The target was a DUF86 domain-containing protein from a Dehalococcoidia bacterium.

Target sequence: MSIRPDAVQLLDHMAEATELITHWTADRTLEGYLRDIYLRSAVERQFIIIGEAMNLLREVEPSAENRISEYRSIISFRNVLVHEFFQVDDSRVWNTVKEHLPTLHGEVAELIREYER

Starting nanobody, numbered sequentially along the chain: QVQLVESGGGLVQAGGSLRLSCAVSGRISRISAMGWFRQAPGKEREFVATISWLFGSTLYADSVKGRFTISRDTAKNMVFLQMNSLKIEDTALYYCAVNQVSLDPHPTGLEEYDYWGQGTQVTVSS

The predicted pose of the binder on its target:
């Protein structure tokens, strides 16, 4: 019996985390983000979930790796948040939300739709 | 297979009320939003209301705002439409629909919805 999460469950976690981050940051500015430790903590938690889900996805659905353009960067980002928290650059986290998250969501969304076909 | 089953339609007098229900059955991995659309005879299918699955927030077409209320039960994968102060022009076939994944919490376009029910008829008489 397999104990690894199903591939579509991992994609679902990525989609939800992405949607939460987008919603929480939609009406914020960079300066507001930098001053709000609750928001930064919440956003960082969701990025950790995304990176961990990506790690596990490689194990259960290796072909998905080629469909997610920044998969290595996502995993590396998670590693910084978890293991190098003193070196977290809050402005870089913000830039990742604004410049890269929509692409990730679109790629994840397409995989979710393809799985259920 | 994913199936959406609407219920609660019928014949009602103008000024009356109806409550529509929609249940999602079968295997579905994610719901980002559910919506109600309607199609009157000779007209195109039009947006009525949508509810974000994650956030619970709602958006309504101007023609039904204040009269209709969309709600959800995330545990049962159901969406509801409470329709009050019904007008003759509300007569239509009402469809529920699922948006499976979207960054937009309130999609209003037909193309944004992945799965559709067969519809339930609402007929409002004078």
């Amino acid at each position: 019996m397999s104990i690894r999460p199903d591939a579509v469950q991992l994609l679902d976690h990525m989609a939800e985390a992405t949607e939460l981050i987008t919603h929480w940051t939609a009406d914020r500015t960079l300066e507001g983000y930098l001053r709000d430790i609750y928001l930064r903590s919440a956003v960082e938690r969701q990025f950790i979930i995304i990176g961990e889900a990506m790690n596990l996805l490689r194990e259960v659905e290796p072909s998905a790796e080629n469909r997610i353009s920044e998969y290595r960067s996502i995993i590396s980002f998670r590693n910084v948040l978890v293991h190098e928290f003193f070196q977290v650059d809050d402005s870089r986290v913000w830039n990742t939300v604004k410049e890269h998250l929509p692409t990730l969501h679109g790629e994840v969304a397409e995989l979710i739709r393809e799985y259920e076909r | 297979q994913v199936q959406l089953v609407e219920s609660g339609g019928g014949l009602v007098q103008a000024g009356g009320s109806l409550r529509l229900s929609c249940a999602v059955s079968g295997r579905i991995s994610r719901i980002s939003a559910m919506g109600w659309f309607r199609q009157a005879p000779g007209k195109e299918r039009e947006f009525v209301a949508t509810i974000s699955w994650l956030f619970g927030s709602t958006l309504y077409a101007d023609s039904v705002k204040g009269r209709f209320t969309i709600s959800r039960d995330t545990a049962k994968n159901m969406v509801f439409l409470q329709m009050n102060s019904l007008k003759i022009e509300d007569t239509a076939l009402y469809y529920c629909a699922v948006n499976q994944v979207s960054l937009d919490p309130h999609p209003t376009g037909l193309e944004e919805y992945d799965y559709w029910g067969q519809g339930t008829q609402v007929t409002v008489s004078s």

Every structure and every effect on binding here was computed, and none was measured.

## Trial 1: position 55

We begin with phenylalanine 55 to asparagine in the binder's CDR2, where the predicted direction of binding was downward. The comparison was with the template, meaning the best design so far, here the starting nanobody. Phe55 had rested against the target's Leu20 and His23, and with asparagine the binder could not be placed reliably. A small polar amide was probably a poor replacement for that broad nonpolar ring.

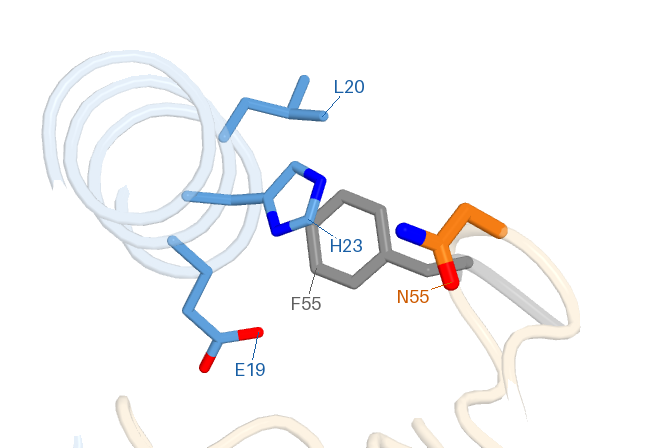
Phenylalanine 55 to asparagine near target Glu19, Leu20 and His23, with the old side chain gray, the new one orange and target residues blue. Throughout, dashed lines are the polar contacts of just the one model drawn; the discussion ignores those that don't recur across predictions.

## Trial 2: position 103

Leucine 103 to isoleucine, in CDR3, pushed predicted binding down. The leucine had nestled against the target's Glu19, Thr22 and His105, while the variant had no dependable pose. Isoleucine is just as greasy but branches closer to the backbone, so shape seemed to matter here.

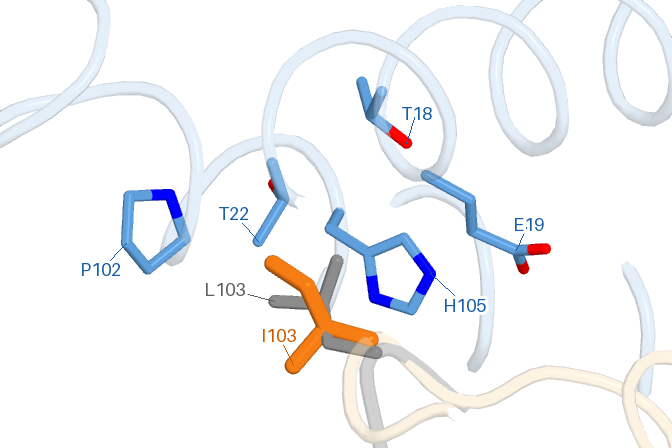
Leucine 103 to isoleucine, with target Glu19, Thr22 and His105.

## Trial 3: position 30

After arginine 30 to serine in CDR1, the binder was predicted to hold on more loosely than the template. Arg30 had lain along the target's Asp12, Ala15 and Glu16 and formed salt bridges with Asp12 and Glu19. The new pose was uncertain, but serine has neither the reach nor the charge to do that job.

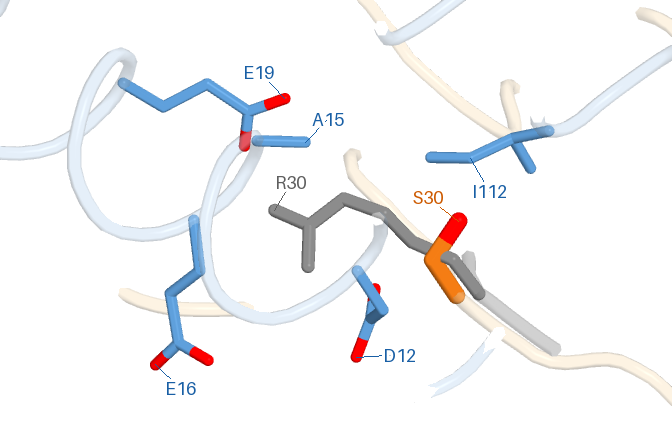
Arginine 30 to serine, with target Asp12, Ala15, Glu16 and Glu19.

## Trial 4: positions 55 and 101

Phenylalanine 55 to tyrosine together with valine 101 to isoleucine gave what was likely a poorer binder, by prediction. Phe55 had covered the target's Leu20 and His23. Val101, in CDR3, had touched the target's His105 and Ala109, its backbone hydrogen bonding to Arg113. Both substitutions added a little bulk, but with two at once and no trustworthy pose, neither could be singled out.

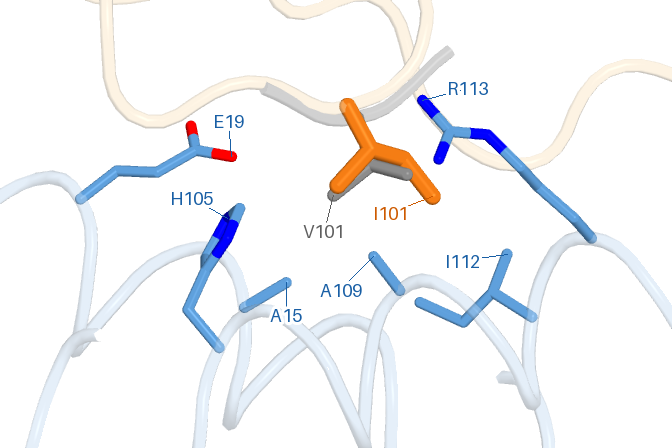
Valine 101 to isoleucine, with target His105, Ala109, Ile112 and Arg113.

## Trial 5: positions 55, 57 and 100

Following phenylalanine 55 to isoleucine, serine 57 to threonine and glutamine 100 to isoleucine, the complex showed improved predicted binding. Ile55 kept the contact with the target's His23 but not Leu20, and position 57 made no lasting contact before or after. Gln100 had leaned on the target's Ile112 and Glu116, whereas Ile100 lay against Arg113 and Glu116, plausibly using their hydrocarbon stems.

Elsewhere, the backbone of the binder's Ser102 gained a hydrogen bond to target Glu19, and its Pro105 met His23. Its Arg27 let go of target Tyr115, and its Arg30 of Glu16. The credit belonged to the three substitutions as a group, and all entered the template.

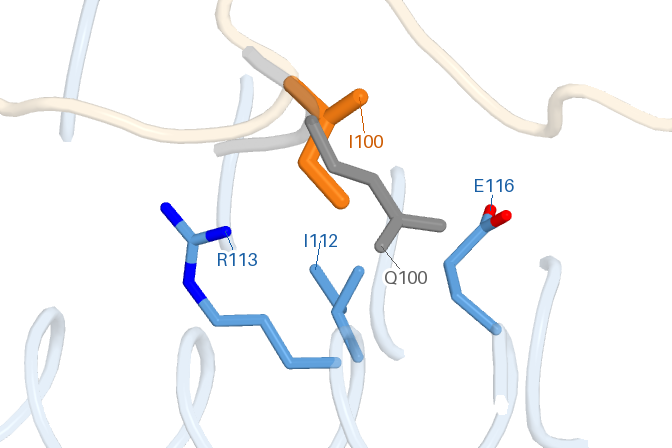
Glutamine 100 to isoleucine, with target Ile112, Arg113 and Glu116.

## Trial 6: positions 52 and 55

For serine 52 to arginine with isoleucine 55 to tyrosine, both in CDR2, predicted binding moved upward. Ser52 had only grazed the target's His23, but Arg52 formed a salt bridge with Glu19. Tyr55 sat against His23, as isoleucine had. The binder's Arg30 and Val101 picked up target Ile112, and its Leu103 traded target Pro102 for Thr18, while the new contacts of Ser102 and Pro105 disappeared.

The added charge pair is an attractive explanation, though it was never tested alone. Tyrosine, part of the setback in trial 4, was evidently acceptable in this setting. Both substitutions were carried forward.

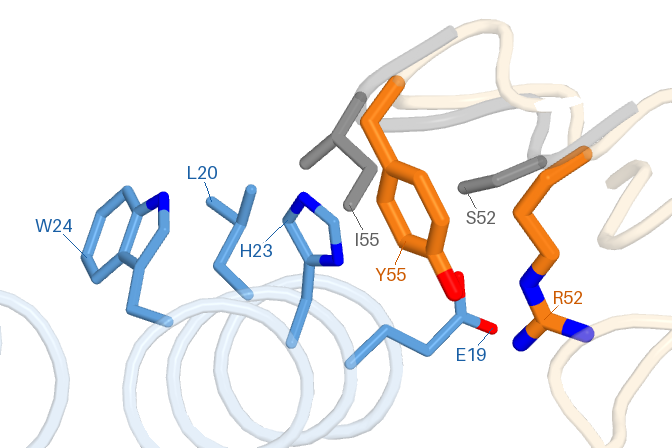
Serine 52 to arginine and isoleucine 55 to tyrosine, with target Glu19, Leu20, His23 and Trp24.

## Trial 7: position 99

Asparagine 99 to leucine, in CDR3, raised predicted binding. Either residue merely brushed the target's Arg113, so direct contacts did not explain the gain. Over in CDR1, the binder's Ser29 acquired a hydrogen bond to target Asp12, and perhaps leucine helped the loops settle. Leu99 joined the template.

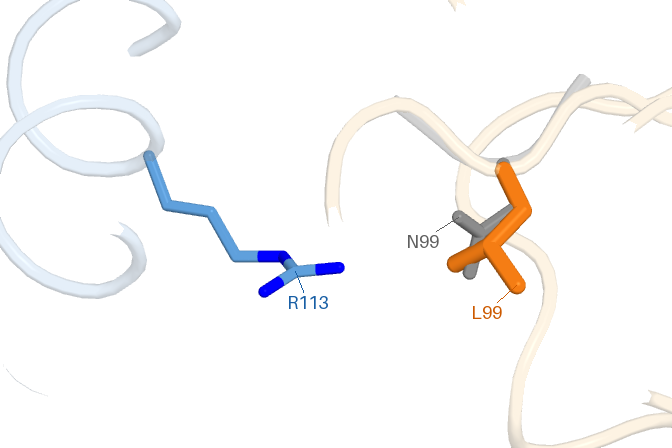
Asparagine 99 to leucine, with target Arg113.

## Trial 8: position 29

After serine 29 to glycine, the modelled grip was looser than the template's. The serine's hydrogen bond to target Asp12 gave way to a backbone hydrogen bond to Glu116, and the binder's Ile100 regained contact with Arg113. Those apparently did not make up for losing the hydroxyl, and glycine may also have made the loop floppier.

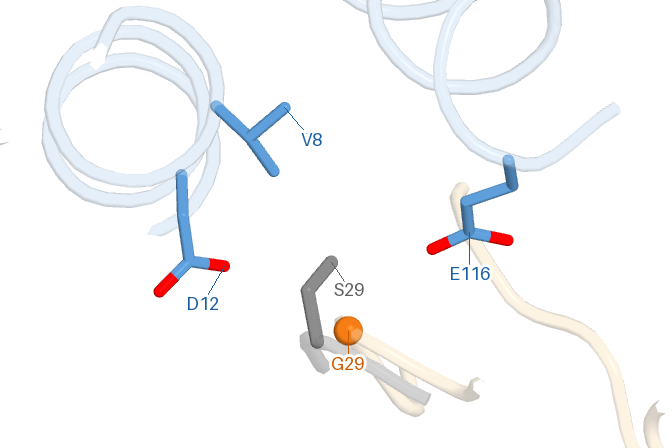
Serine 29 to glycine, with target Val8, Asp12 and Glu116.

## Trial 9: positions 57, 58 and 106

Threonine 57 to serine, threonine 58 to isoleucine and histidine 106 to tyrosine gave a binder predicted to be on par with the template. Position 57 skimmed the target's His23 either way, and the other two stayed out of steady contact. The binder's Ile100 again reached Arg113. These positions appeared peripheral, and the template stayed as it was.

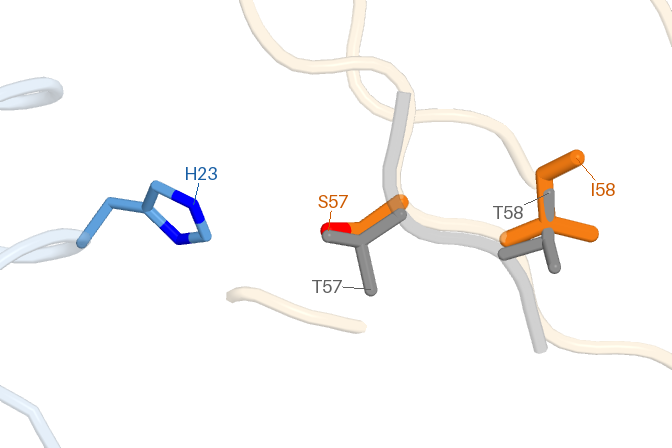
Threonine 57 to serine and threonine 58 to isoleucine, with target His23.

## Trial 10: position 102

Following serine 102 to asparagine in CDR3, the complex showed impaired predicted binding. Serine had lightly touched the target's Glu19 and His105, and asparagine only His105. Its neighbors in the binder lost contacts, Val101 with His105 and Leu103 with Thr18, although Ile100 gained Arg113. The larger side chain may have nudged this stretch of loop out of place.

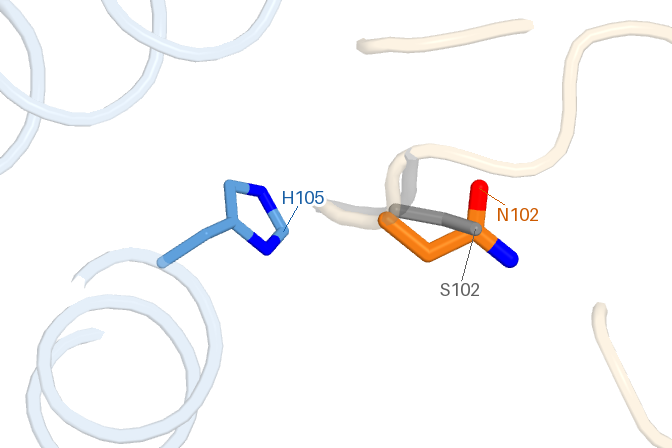
Serine 102 to asparagine, with target His105.

## Trial 11: positions 30 and 32

For arginine 30 to lysine with serine 32 to valine, the predicted direction was steeply downward. Arg30 had bridged the target's Asp12 and Glu19, and Ser32 had hydrogen bonded to Glu19. No credible pose emerged for the variant. Lysine keeps the charge but lacks arginine's broad, forked tip, and valine has no hydroxyl, so either or both could have been responsible.

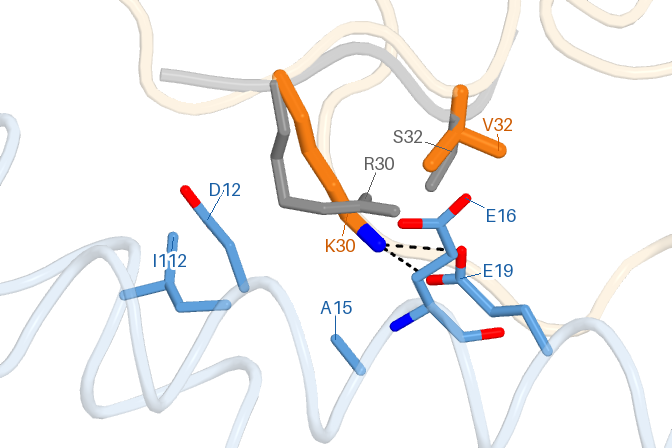
Arginine 30 to lysine and serine 32 to valine, with target Asp12, Ala15, Glu16 and Glu19.

## Trial 12: position 115

Tyrosine 115 to tryptophan, in the binder's CDR3, left predicted binding about where it was. The tyrosine had hydrogen bonded to the target's Glu116, while tryptophan made no persistent contact. That bond seemed to contribute little, and the template kept its tyrosine.

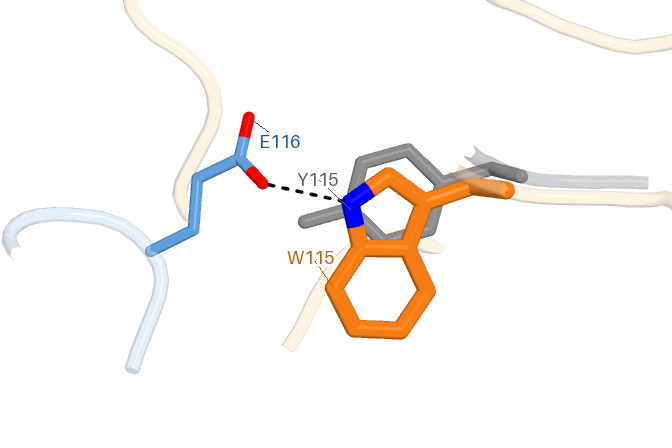
Binder tyrosine 115 to tryptophan, with target Glu116.

## Trial 13: position 55

After tyrosine 55 to arginine, the binder was expected to hold on far more loosely than the template. Tyrosine had rested on the target's His23, and with arginine the placement became unreliable. Phenylalanine, isoleucine and tyrosine had each served in a template, whereas asparagine and arginine both set the design back. The inference was that this spot prefers a bulky, largely nonpolar side chain.

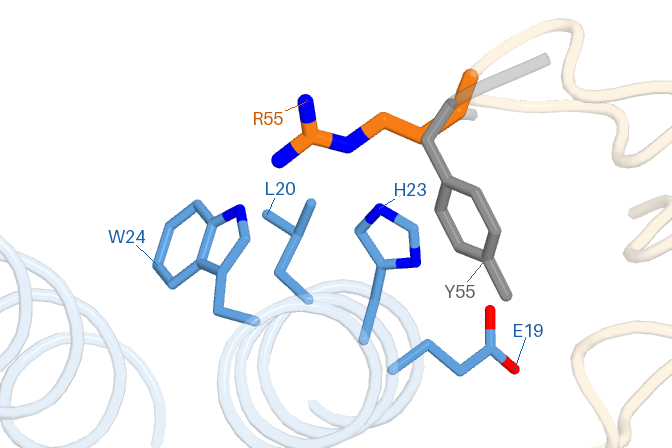
Tyrosine 55 to arginine, with target Glu19, Leu20, His23 and Trp24.

## Trial 14: position 32

Serine 32 to asparagine, in CDR1, made a weaker binder in the prediction. Both residues hydrogen bonded to the target's Glu19, but the surroundings changed. The binder lost the salt bridges from Arg30 to Asp12 and from Arg52 to Glu19, along with Leu54's contact with Glu16. It gained contacts from Ser29 to Val8 and Ile100 to Arg113, plus a backbone hydrogen bond from Ser102 to Glu19. The larger amide probably crowded the network around Glu19, preserving its own bond at the arginines' expense.

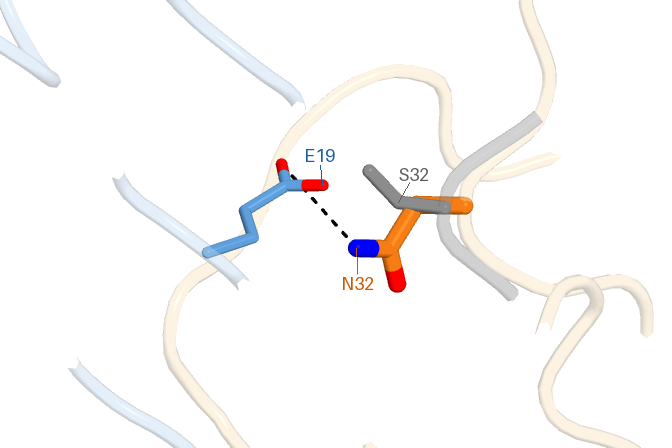
Serine 32 to asparagine, with target Glu19.

## Trial 15: position 114

Following aspartate 114 to tryptophan in CDR3, computed binding declined. Asp114 had formed a salt bridge with the target's Arg113, and tryptophan instead lay against Arg113 and Arg117. The binder's Ile100 also met Arg113, but its Ser29 lost the hydrogen bond to Asp12. The extra packing appeared not to repay the lost polar interactions.

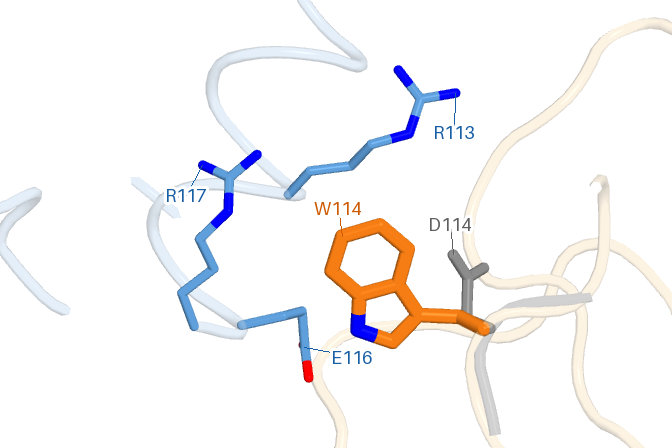
Aspartate 114 to tryptophan, with target Arg113, Glu116 and Arg117.

## The best design and what the target wants

The best design was the template left by trial 7, carrying Arg52, Tyr55, Thr57, Leu99 and Ile100. It had a confidently modelled interface and was predicted to bind far better than the starting nanobody.

Final sequence: QVQLVESGGGLVQAGGSLRLSCAVSGRISRISAMGWFRQAPGKEREFVATIRWLYGTTLYADSVKGRFTISRDTAKNMVFLQMNSLKIEDTALYYCAVLIVSLDPHPTGLEEYDYWGQGTQVTVSS

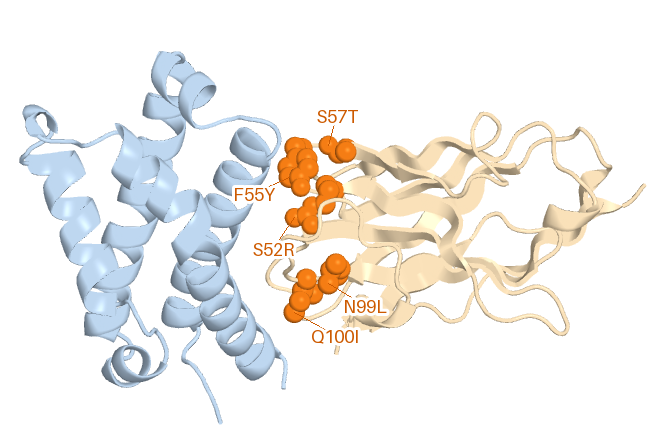
The final complex, with the target pale blue, the binder pale orange and side chains that differ from the start as orange spheres.

Against the target's acidic helical patch at Asp12 and Glu19, the predictions favored arginines at binder positions 30 and 52, supported by small hydrogen-bonding serines at 29 and 32. Against target Arg113, they favored the opposite charge, an aspartate at 114.

Around those polar anchors, they favored well-fitted packing. The binder's Leu54 met Glu16 and Leu20, its Tyr55 met His23, and its Ile100 met Glu116. Its Val101 lay against His105, Ala109, Ile112 and Arg113, and its Leu103 against Thr18, Glu19, Thr22 and His105. Leucine at 99 helped for reasons that stayed unclear, while binder positions 57, 58, 106 and 115 looked tolerant of the substitutions tried.

The predictions argued against a strongly polar or charged residue at 55, glycine at 29, asparagine in place of the serines at 32 and 102, and isoleucine at 103. Above all, they favored keeping the salt bridges, since the extra contacts that came with giving them up did not compensate.